# Fitting a nanobody to a HicA toxin

A binder for this site had to meet two chemical demands at once. The helices of the target, a type II toxin-antitoxin HicA family toxin from Nitrosomonadales, presented greasy leucine and valine side chains alongside charged glutamate, lysine and arginine. Covering the first kind can pay well, but burying the second without a partner is costly.

All structures and binding outcomes here were computed, and none was tested at the bench.

The target: MKYCSCKEINALVKALVREGWSFCRGGKHGKLLEPSGKIVLTVPSSPSDHRAFLNFKRDVRHVLSSLAM

The starting nanobody: EVQLVESGGGLVQPGGSLRLSCAASGRTDRTLRYGWFRQAPGKGRELVASIVIIVDLLYYPDSVEGRFTISRDNAKRMVYLQMNSLRAEDTAVYYCAASRRLTRRYVYDYWGQGTQVTVSS

Predicted complex (target, then binder):
């Protein structure tokens, strides 16, 4: 399933969904929900530059760190 | 189906440095984390570094924070552990490990055979 036109973001979302995160498309952007249901991330569908990937990667990293794994 | 081979172990004086290498082969496309563990005689295995590779999330326990650095070279399929300011208590067999999971910090699916590090005067 394709979540984003950016290859790197798409690969990251695919890995998270495989690990039990939920994806929901509503309106302009997709939403990605971590398994406990507490934290929602916005997934850009057609980001214009590489900064979008770096920002999304940082956001995912922050969430994973905060989940006390 | 992932094979891990460690190298770079040896004898080093206190305060010295050593770089361990882990060569990963096989079906590494599903690997999400790598870790380095150590085990001293008569003790349990201890995680000393890990990386969640898709986001470069690093973890170190307090005992090695600031002294050990995990890194990787994706093109070479290598994982490294740089160990600085080594102490006698760092003496152990060091293992490279790989996981197909993002969670379960201490649970790994594949293990190398280990490499001995001895820190002695």
């Amino acid at each position: 399933m394709k979540y984003c036109s950016c290859k790197e973001i798409n690969a990251l979302v695919k890995a998270l969904v495989r690990e039990g995160w939920s994806f929901c498309r509503g309106g302009k952007h997709g939403k990605l929900l971590e398994p406990s249901g507490k934290i929602v991330l916005t997934v850009p569908s057609s980001p214009s530059d590489h900064r979008a990937f770096l920002n999304f990667k940082r956001d995912v990293r922050h969430v994973l760190s905060s989940l006390a794994m | 189906e992932v094979q891990l081979v460690e190298s770079g172990g040896g004898l080093v004086q206190p305060g010295g440095s050593l770089r361990l290498s882990c060569a990963a082969s096989g079906r590494t496309d599903r690997t999400l984390r790598y870790g380095w563990f150590r085990q001293a005689p008569g003790k349990g295995r201890e995680l000393v570094a890990s990386i969640v590779i898709i986001v470069d999330l690093l973890y170190y326990p307090d005992s090695v924070e600031g002294r050990f650095t995990i890194s990787r070279d994706n093109a070479k399929r290598m994982v490294y552990l740089q160990m600085n300011s080594l102490r006698a208590e760092d003496t152990a067999v060091y293992y490279c490990a790989a996981s197909r999971r993002l969670t379960r910090r201490y649970v790994y699916d594949y293990w190398g055979q280990g490499t001995q590090v001895t820190v002695s005067s």

Numbering runs sequentially along each chain, with no antibody scheme. Each mutant was built from and compared with the baseline, the best design up to that point.

## R101E

Carrying R101E, the binder formed a weaker predicted interaction than the starting design. Arg101, in the CDR3 loop, had made a salt bridge with target Glu19, and the mutant found no dependable pose. Putting one carboxylate opposite another probably turned attraction into repulsion.

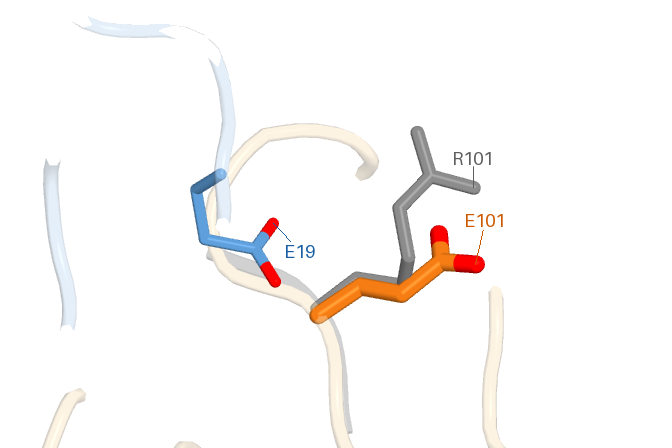
R101E near target Glu19, with the old side chain in gray, the new one in orange and target residues in blue. Each close-up shows one of several predicted models, with close polar atoms joined by dashes; the text follows the consensus of the predictions, so the two can differ.

## L57V

With L57V, the binder was predicted to bind worse than the baseline. Leu57, in CDR2, had rested against target Arg61, Leu64 and Ser65, whereas the valine mutant could not be placed reliably. Valine is shorter and branches next to the backbone, so it may have lacked the reach.

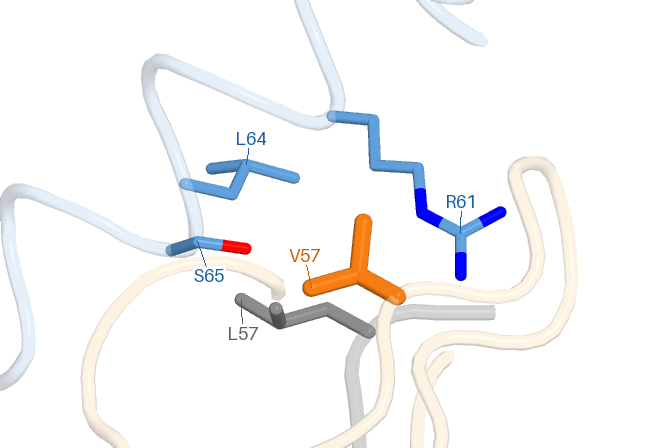
L57V with target Arg61, Leu64 and Ser65.

## V55L and R104G

The prediction was that V55L and R104G together strengthened binding, and the pair became the baseline. In CDR2, Leu55 kept valine's contacts with target Leu12, Lys57 and Val60 and its backbone hydrogen bond to Arg61, though it no longer packed against that arginine. Position 104, in CDR3, had no lasting contact before or after.

Elsewhere, binder Ile54, Arg101 and Leu102 gained packing against target Glu8, Glu19 and Leu12, respectively. In CDR1, Leu32 left target Glu19 and Arg30 left target Arg18. Separating those like charges may have helped, but neither mutation could be credited alone.

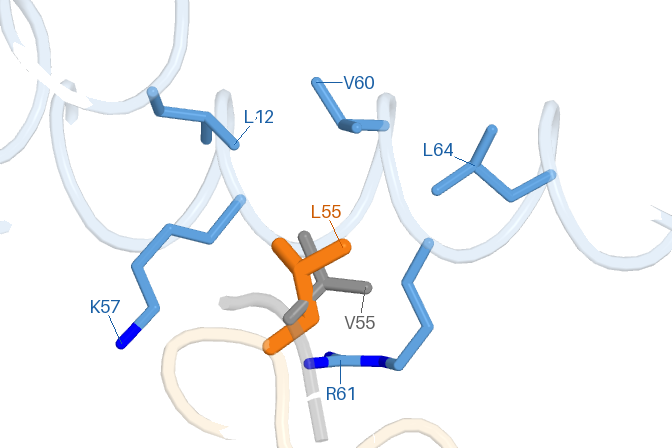
V55L among target Leu12, Lys57, Val60, Arg61 and Leu64.

## L32G and I54A

Following L32G and I54A, the complex showed greatly improved predicted binding, and both were carried forward. Leu32 had only grazed target Ala15, and glycine made no persistent contact. Ile54, in CDR2, had lain against target Glu8 and Leu12 with a backbone hydrogen bond to Lys57, while alanine just brushed Leu12 and Lys57.

The gains came elsewhere. Binder Leu55 regained target Arg61, Asp56 formed a salt bridge with Lys57, and Thr103 met Leu64, although Leu102 lost Leu12. Removing bulk may have let the loops settle more favorably.

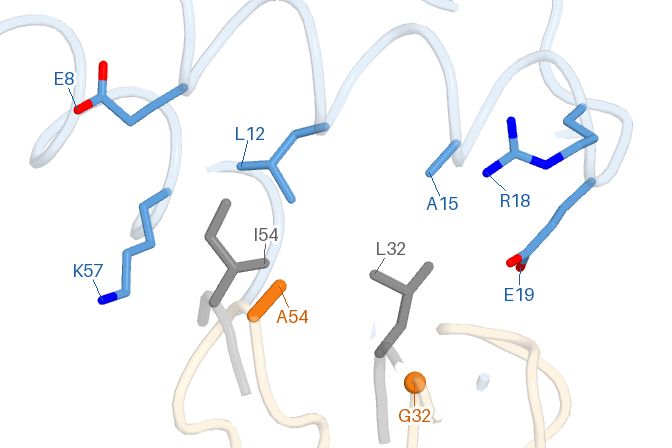
L32G and I54A with target Glu8, Leu12, Ala15, Arg18, Glu19 and Lys57.

## T103Y and R105L

With T103Y and R105L in CDR3, the modelled interaction was far weaker than the baseline's. Thr103 had hydrogen-bonded to target Glu19 through both backbone and side chain while touching Leu64 and Met69. Arg105 had lain against target Ala68 and made a backbone hydrogen bond with Met69. No trustworthy pose emerged, perhaps because tyrosine was too large for threonine's niche, though either mutation could have been responsible.

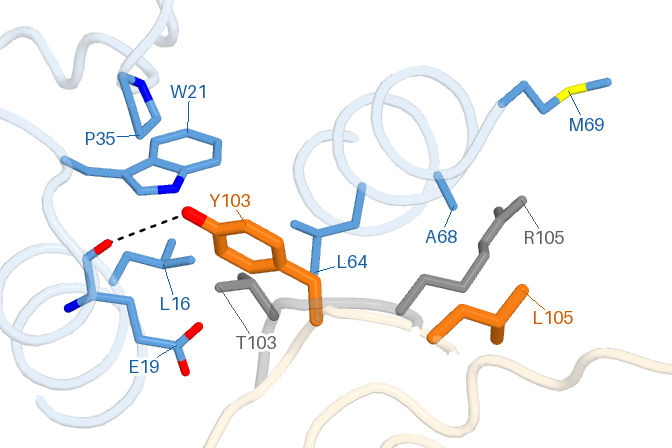
T103Y and R105L near target Glu19, Leu64, Ala68 and Met69.

## L55F and L102R

Carrying L55F and L102R, the binder was expected to bind much worse, and its placement became uncertain. Leu55 had nestled among target Leu12, Lys57, Val60 and Arg61, while Leu102 in CDR3 had covered Ala15 and Leu16. A rigid ring may have crowded the first spot, and a charge would be poorly suited to the second.

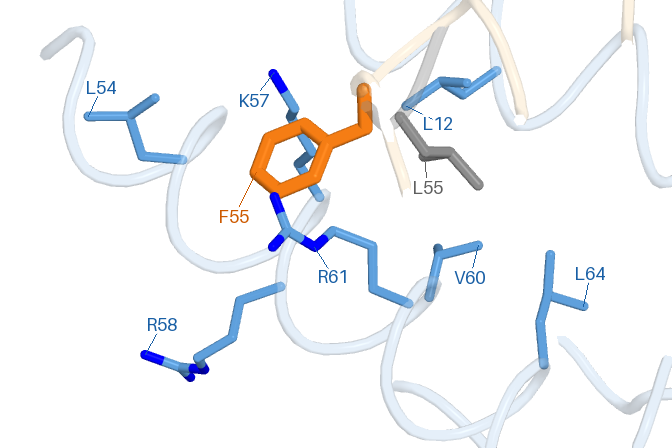
L55F, overlaid on the earlier pose, among target Leu12, Lys57, Val60 and Arg61.

## R100G and R105Q

R100G and R105Q, both in CDR3, were predicted to weaken binding sharply. Position 100 only skimmed target Glu19 with either residue. Gln105 made just glancing contact with target Ala68 and Met69, losing arginine's packing and backbone hydrogen bond. Binder Thr103 also lost target Leu64, and Gly104 lost its own backbone bond to Met69. The loop seemed to have loosened, whether through the shorter glutamine or the more flexible glycine.

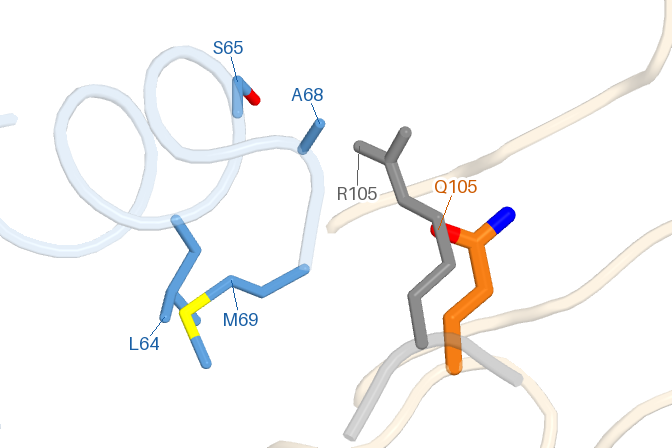
R105Q beside target Leu64, Ser65, Ala68 and Met69.

## D56S and G104S

After D56S and G104S, computed binding was severely impaired, with no well-defined pose. In CDR2, serine could not reproduce the salt bridge from Asp56 to target Lys57. Gly104 had bonded backbone to backbone with target Met69, possibly in a conformation that is harder to adopt with a side chain. The two effects could not be separated.

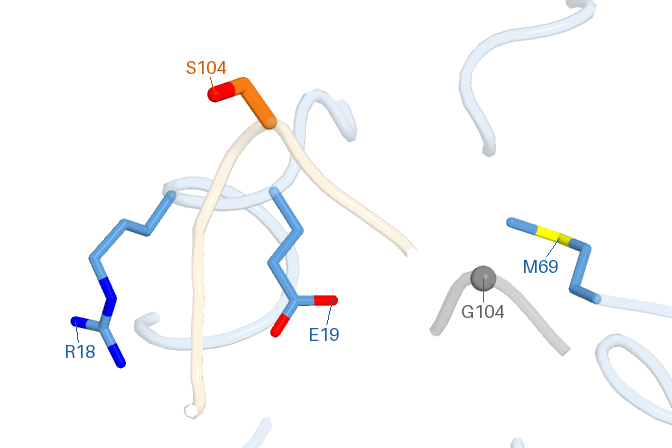
G104S, overlaid on the earlier pose, near target Arg18, Glu19 and Met69.

## D56K

Carrying D56K alone, the binder formed a much weaker predicted interaction. The salt bridge to target Lys57 vanished, and the new lysine hardly reached Arg61. Over in CDR3, Thr103 lost target Leu64 and Gly104 lost its bond to Met69. A positive charge facing two basic residues probably unsettled the wider interface.

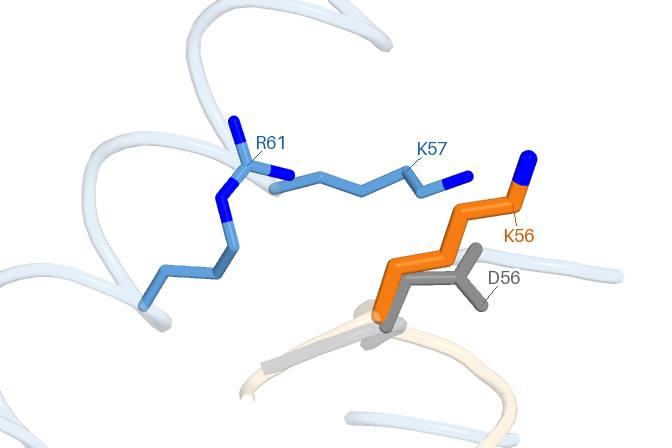
D56K facing target Lys57 and Arg61.

## L55V and L57E

With L55V and L57E, the binder was predicted to bind about as well as the baseline, which stayed in place. Val55 made the same contacts as leucine. Glu57 kept target Arg61 and Leu64 and added Ser65, with a hydrogen bond. Binder Val52 gained target Leu64 as Thr103 lost it. Position 57 could evidently accommodate a polar group in this pairing, perhaps because glutamate had enough reach.

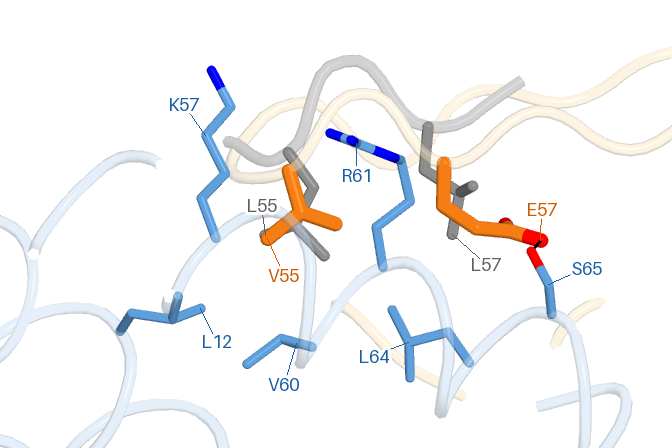
L55V and L57E with target Leu12, Lys57, Val60, Arg61, Leu64 and Ser65.

## D56Y

The expectation for D56Y was a large loss of binding. Tyrosine gave up the salt bridge to target Lys57 for a faint touch on Arg61, and binder Thr103 and Gly104 again lost target Leu64 and Met69, respectively. Since a neutral residue fared badly too, the missing acid probably mattered beyond any repulsion caused by lysine.

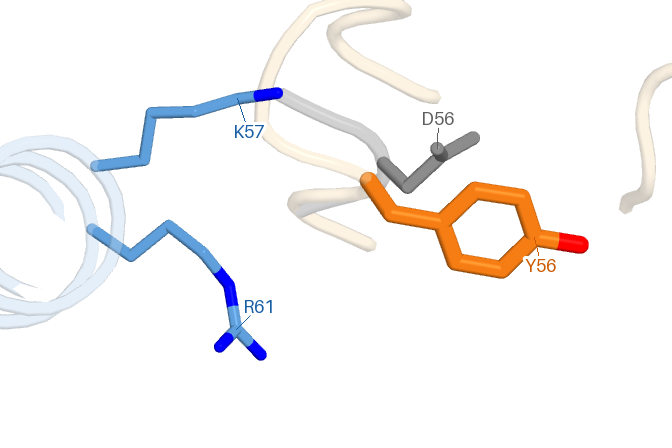
D56Y facing target Lys57 and Arg61.

## L102S and R105A

Following L102S and R105A, the modelled complex showed greatly impaired binding and had no reliable arrangement. Leu102 had covered target Ala15 and Leu16, and Arg105 had leaned on Ala68. Both replacements were much smaller and probably left CDR3 too little surface to hold against the target.

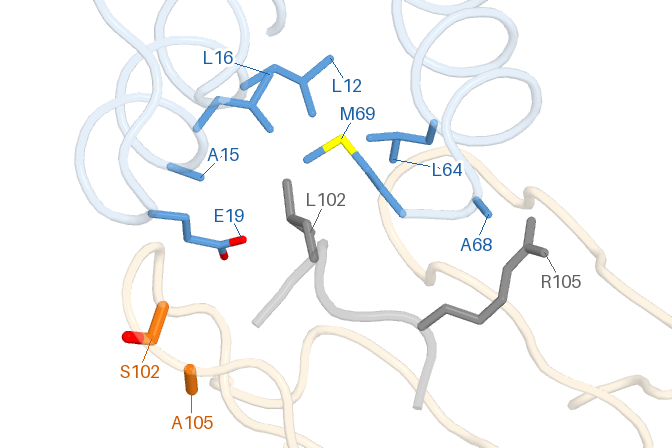
L102S and R105A, overlaid on the earlier pose, near target Ala15, Leu16, Ala68 and Met69.

## L55R and D56W

Carrying L55R and D56W, the binder made a far weaker computed interaction and could not be positioned with any certainty. Arginine put a positive charge where leucine had met target Leu12 and Val60, close to Lys57 and Arg61. Tryptophan removed the acid that had paired with Lys57. Either change could plausibly have dislodged CDR2.

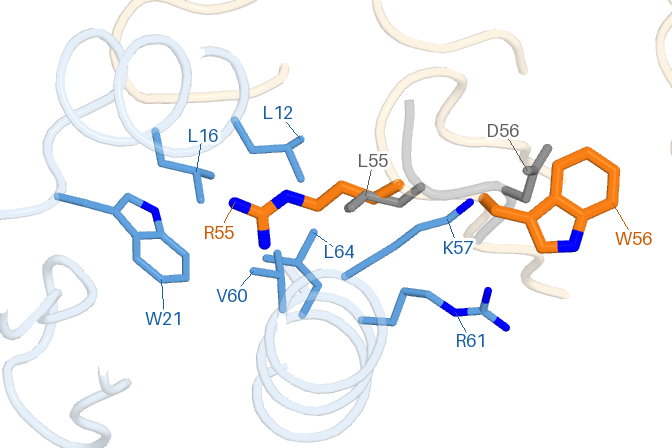
L55R and D56W, overlaid on the earlier pose, among target Leu12, Lys57, Val60 and Arg61.

## L55Y and L57V

With L55Y and L57V, the binder was predicted to bind much worse, and no convincing pose was found. Tyrosine may have been too bulky for leucine's place between target Leu12 and Val60. However, Val57, replacing a leucine that had met target Arg61 and Leu64, had already hurt the starting design, so the ring could not be blamed alone.

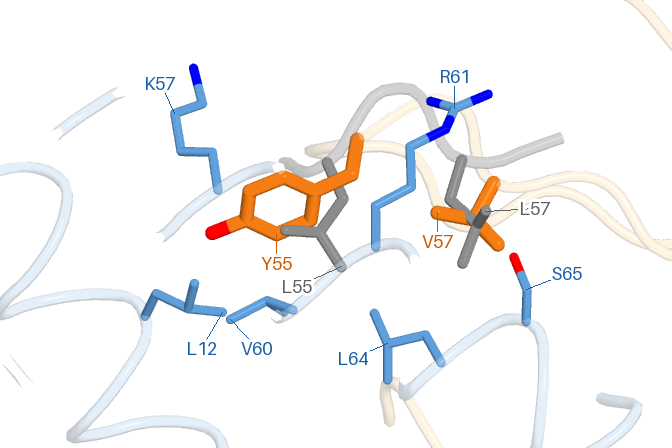
L55Y and L57V with target Leu12, Val60, Arg61, Leu64 and Ser65.

## L57V and L102I

L57V and L102I were expected to weaken binding substantially. Val57 kept target Arg61 but lost Leu64. Ile102 kept the backbone hydrogen bond to target Glu19 but no longer covered Ala15 and Leu16. Binder Leu55, Thr103 and Gly104 shed contacts too. Both new residues were still greasy, which suggested that shape mattered, as each branches earlier than leucine.

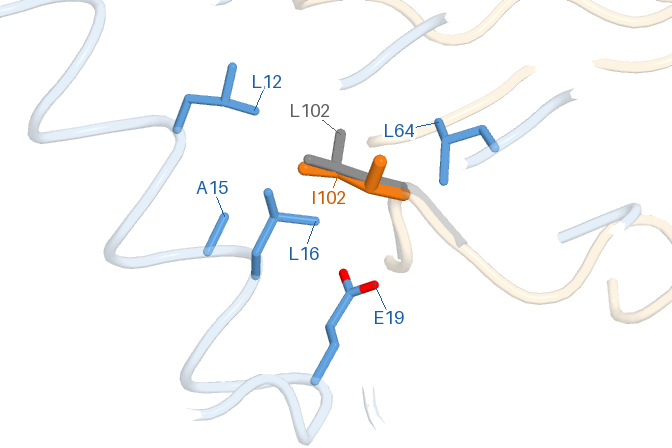
L102I beside target Leu12, Ala15, Leu16, Glu19 and Leu64.

## D56E and L102F

After D56E and L102F, predicted binding was strongly impaired. Glu56 preserved the salt bridge to target Lys57, while Phe102 kept leucine's contacts and added packing against target Leu12 and Glu19. These contacts did not explain the loss, although strain from the larger side chains was one possibility.

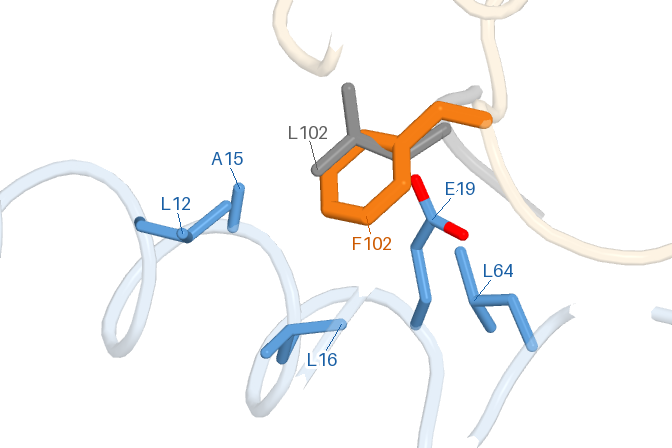
L102F beside target Leu12, Ala15, Leu16, Glu19 and Leu64.

## L57Y

Carrying L57Y, the binder formed a stronger predicted interaction and became the baseline. Tyrosine retained target Arg61 and Leu64 and extended to Ser65, while binder Leu55 stopped packing against Arg61. A broad ring with a polar tip plausibly suited this partly greasy, partly polar stretch of helix.

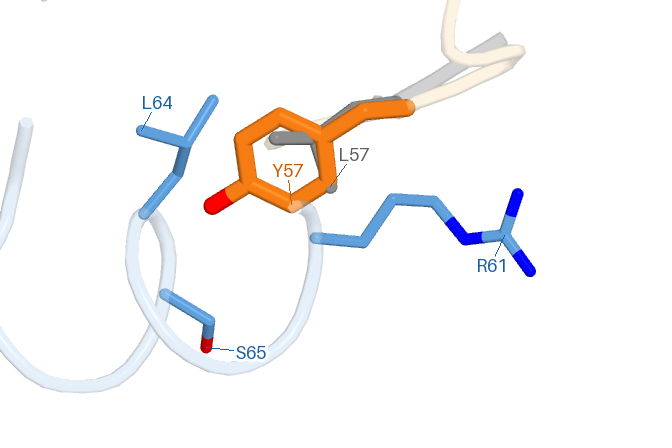
L57Y against target Arg61, Leu64 and Ser65.

## Y57F and G104S

With Y57F and G104S, the binder was expected to bind far worse, and its pose was unresolved. Phenylalanine removed the hydroxyl from the ring lying along target Arg61, Leu64 and Ser65. Serine again replaced the glycine bonded to target Met69. G104S appeared in both this poor mutant and an earlier one, which made it a suspect, but it was never tested alone.

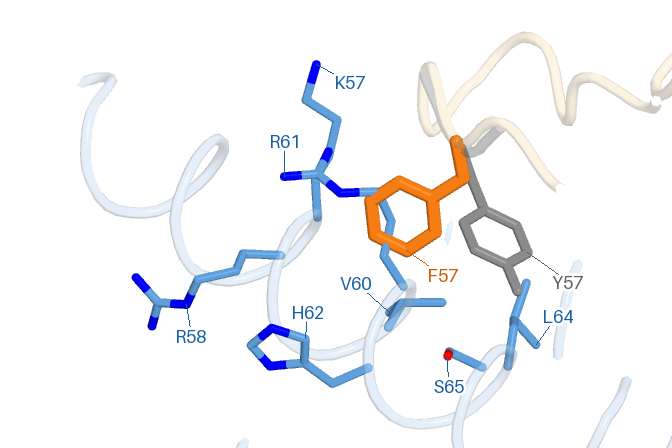
Y57F, overlaid on the earlier pose, near target Arg61, Leu64 and Ser65.

## R101H and R105I

The prediction for R101H and R105I was much weaker binding. His101 still touched target Glu19 but made no salt bridge, as expected of a shorter, mostly neutral residue. Ile105 lost arginine's hold on target Ala68 and Met69. Binder Thr103 and Gly104 also parted from Met69, and new packing between Leu102 and target Glu19 apparently did not compensate.

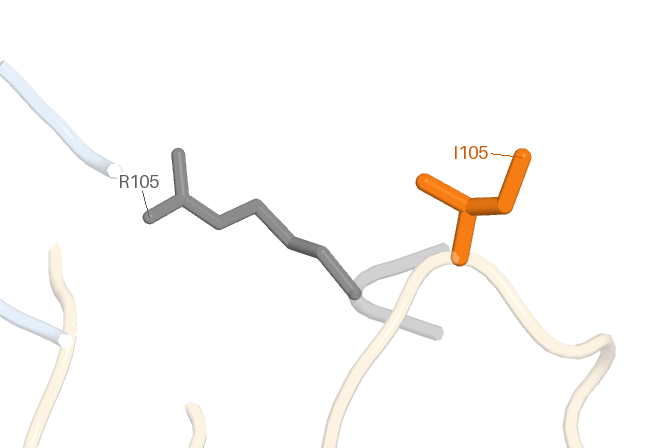
R105I, with the old binder overlaid on the new pose and no target residue near enough to draw.

## What this target wanted

The best design combined L32G, I54A, V55L, L57Y and R104G. It had a confidently modelled interface and was predicted to bind far better than the start.

Its sequence: EVQLVESGGGLVQPGGSLRLSCAASGRTDRTGRYGWFRQAPGKGRELVASIVIALDYLYYPDSVEGRFTISRDNAKRMVYLQMNSLRAEDTAVYYCAASRRLTGRYVYDYWGQGTQVTVSS

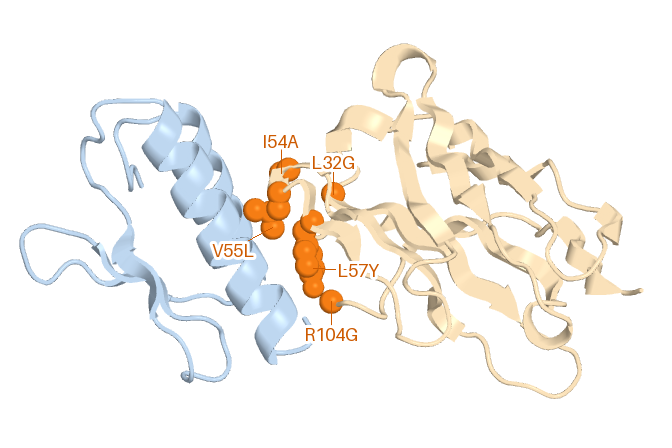
The final complex, with the target in pale blue, the binder in pale orange and the changed side chains as orange spheres.

In CDR2, the predictions favored an aliphatic residue at 55, leucine or perhaps valine, against target Leu12 and Val60. They favored aspartate at 56 to pair with target Lys57, and tyrosine at 57 to lie along Arg61, Leu64 and Ser65. Small residues at 54 and at CDR1 position 32 did well as a pair.

In CDR3, they favored Arg101 for its salt bridge to target Glu19, Leu102 to cover Ala15 and Leu16, and Thr103 to hydrogen-bond with Glu19. Gly104 and Arg105 held the target's tail through backbone bonds to Met69. The evidence for positions 102 to 105 came entirely from double mutants.

The clearest things to avoid were reversing the charge at 56 or 101, trading Asp56 for tyrosine, and shortening position 57 to valine. Rings or a positive charge at 55, and any replacement of Leu102 or Arg105, also appeared only in mutants with poor predictions. Extra contacts alone did not guarantee better predicted binding, and the favored design paired both of the target's charged anchors, Glu19 and Lys57, while fitting closely over the greasy surface nearby.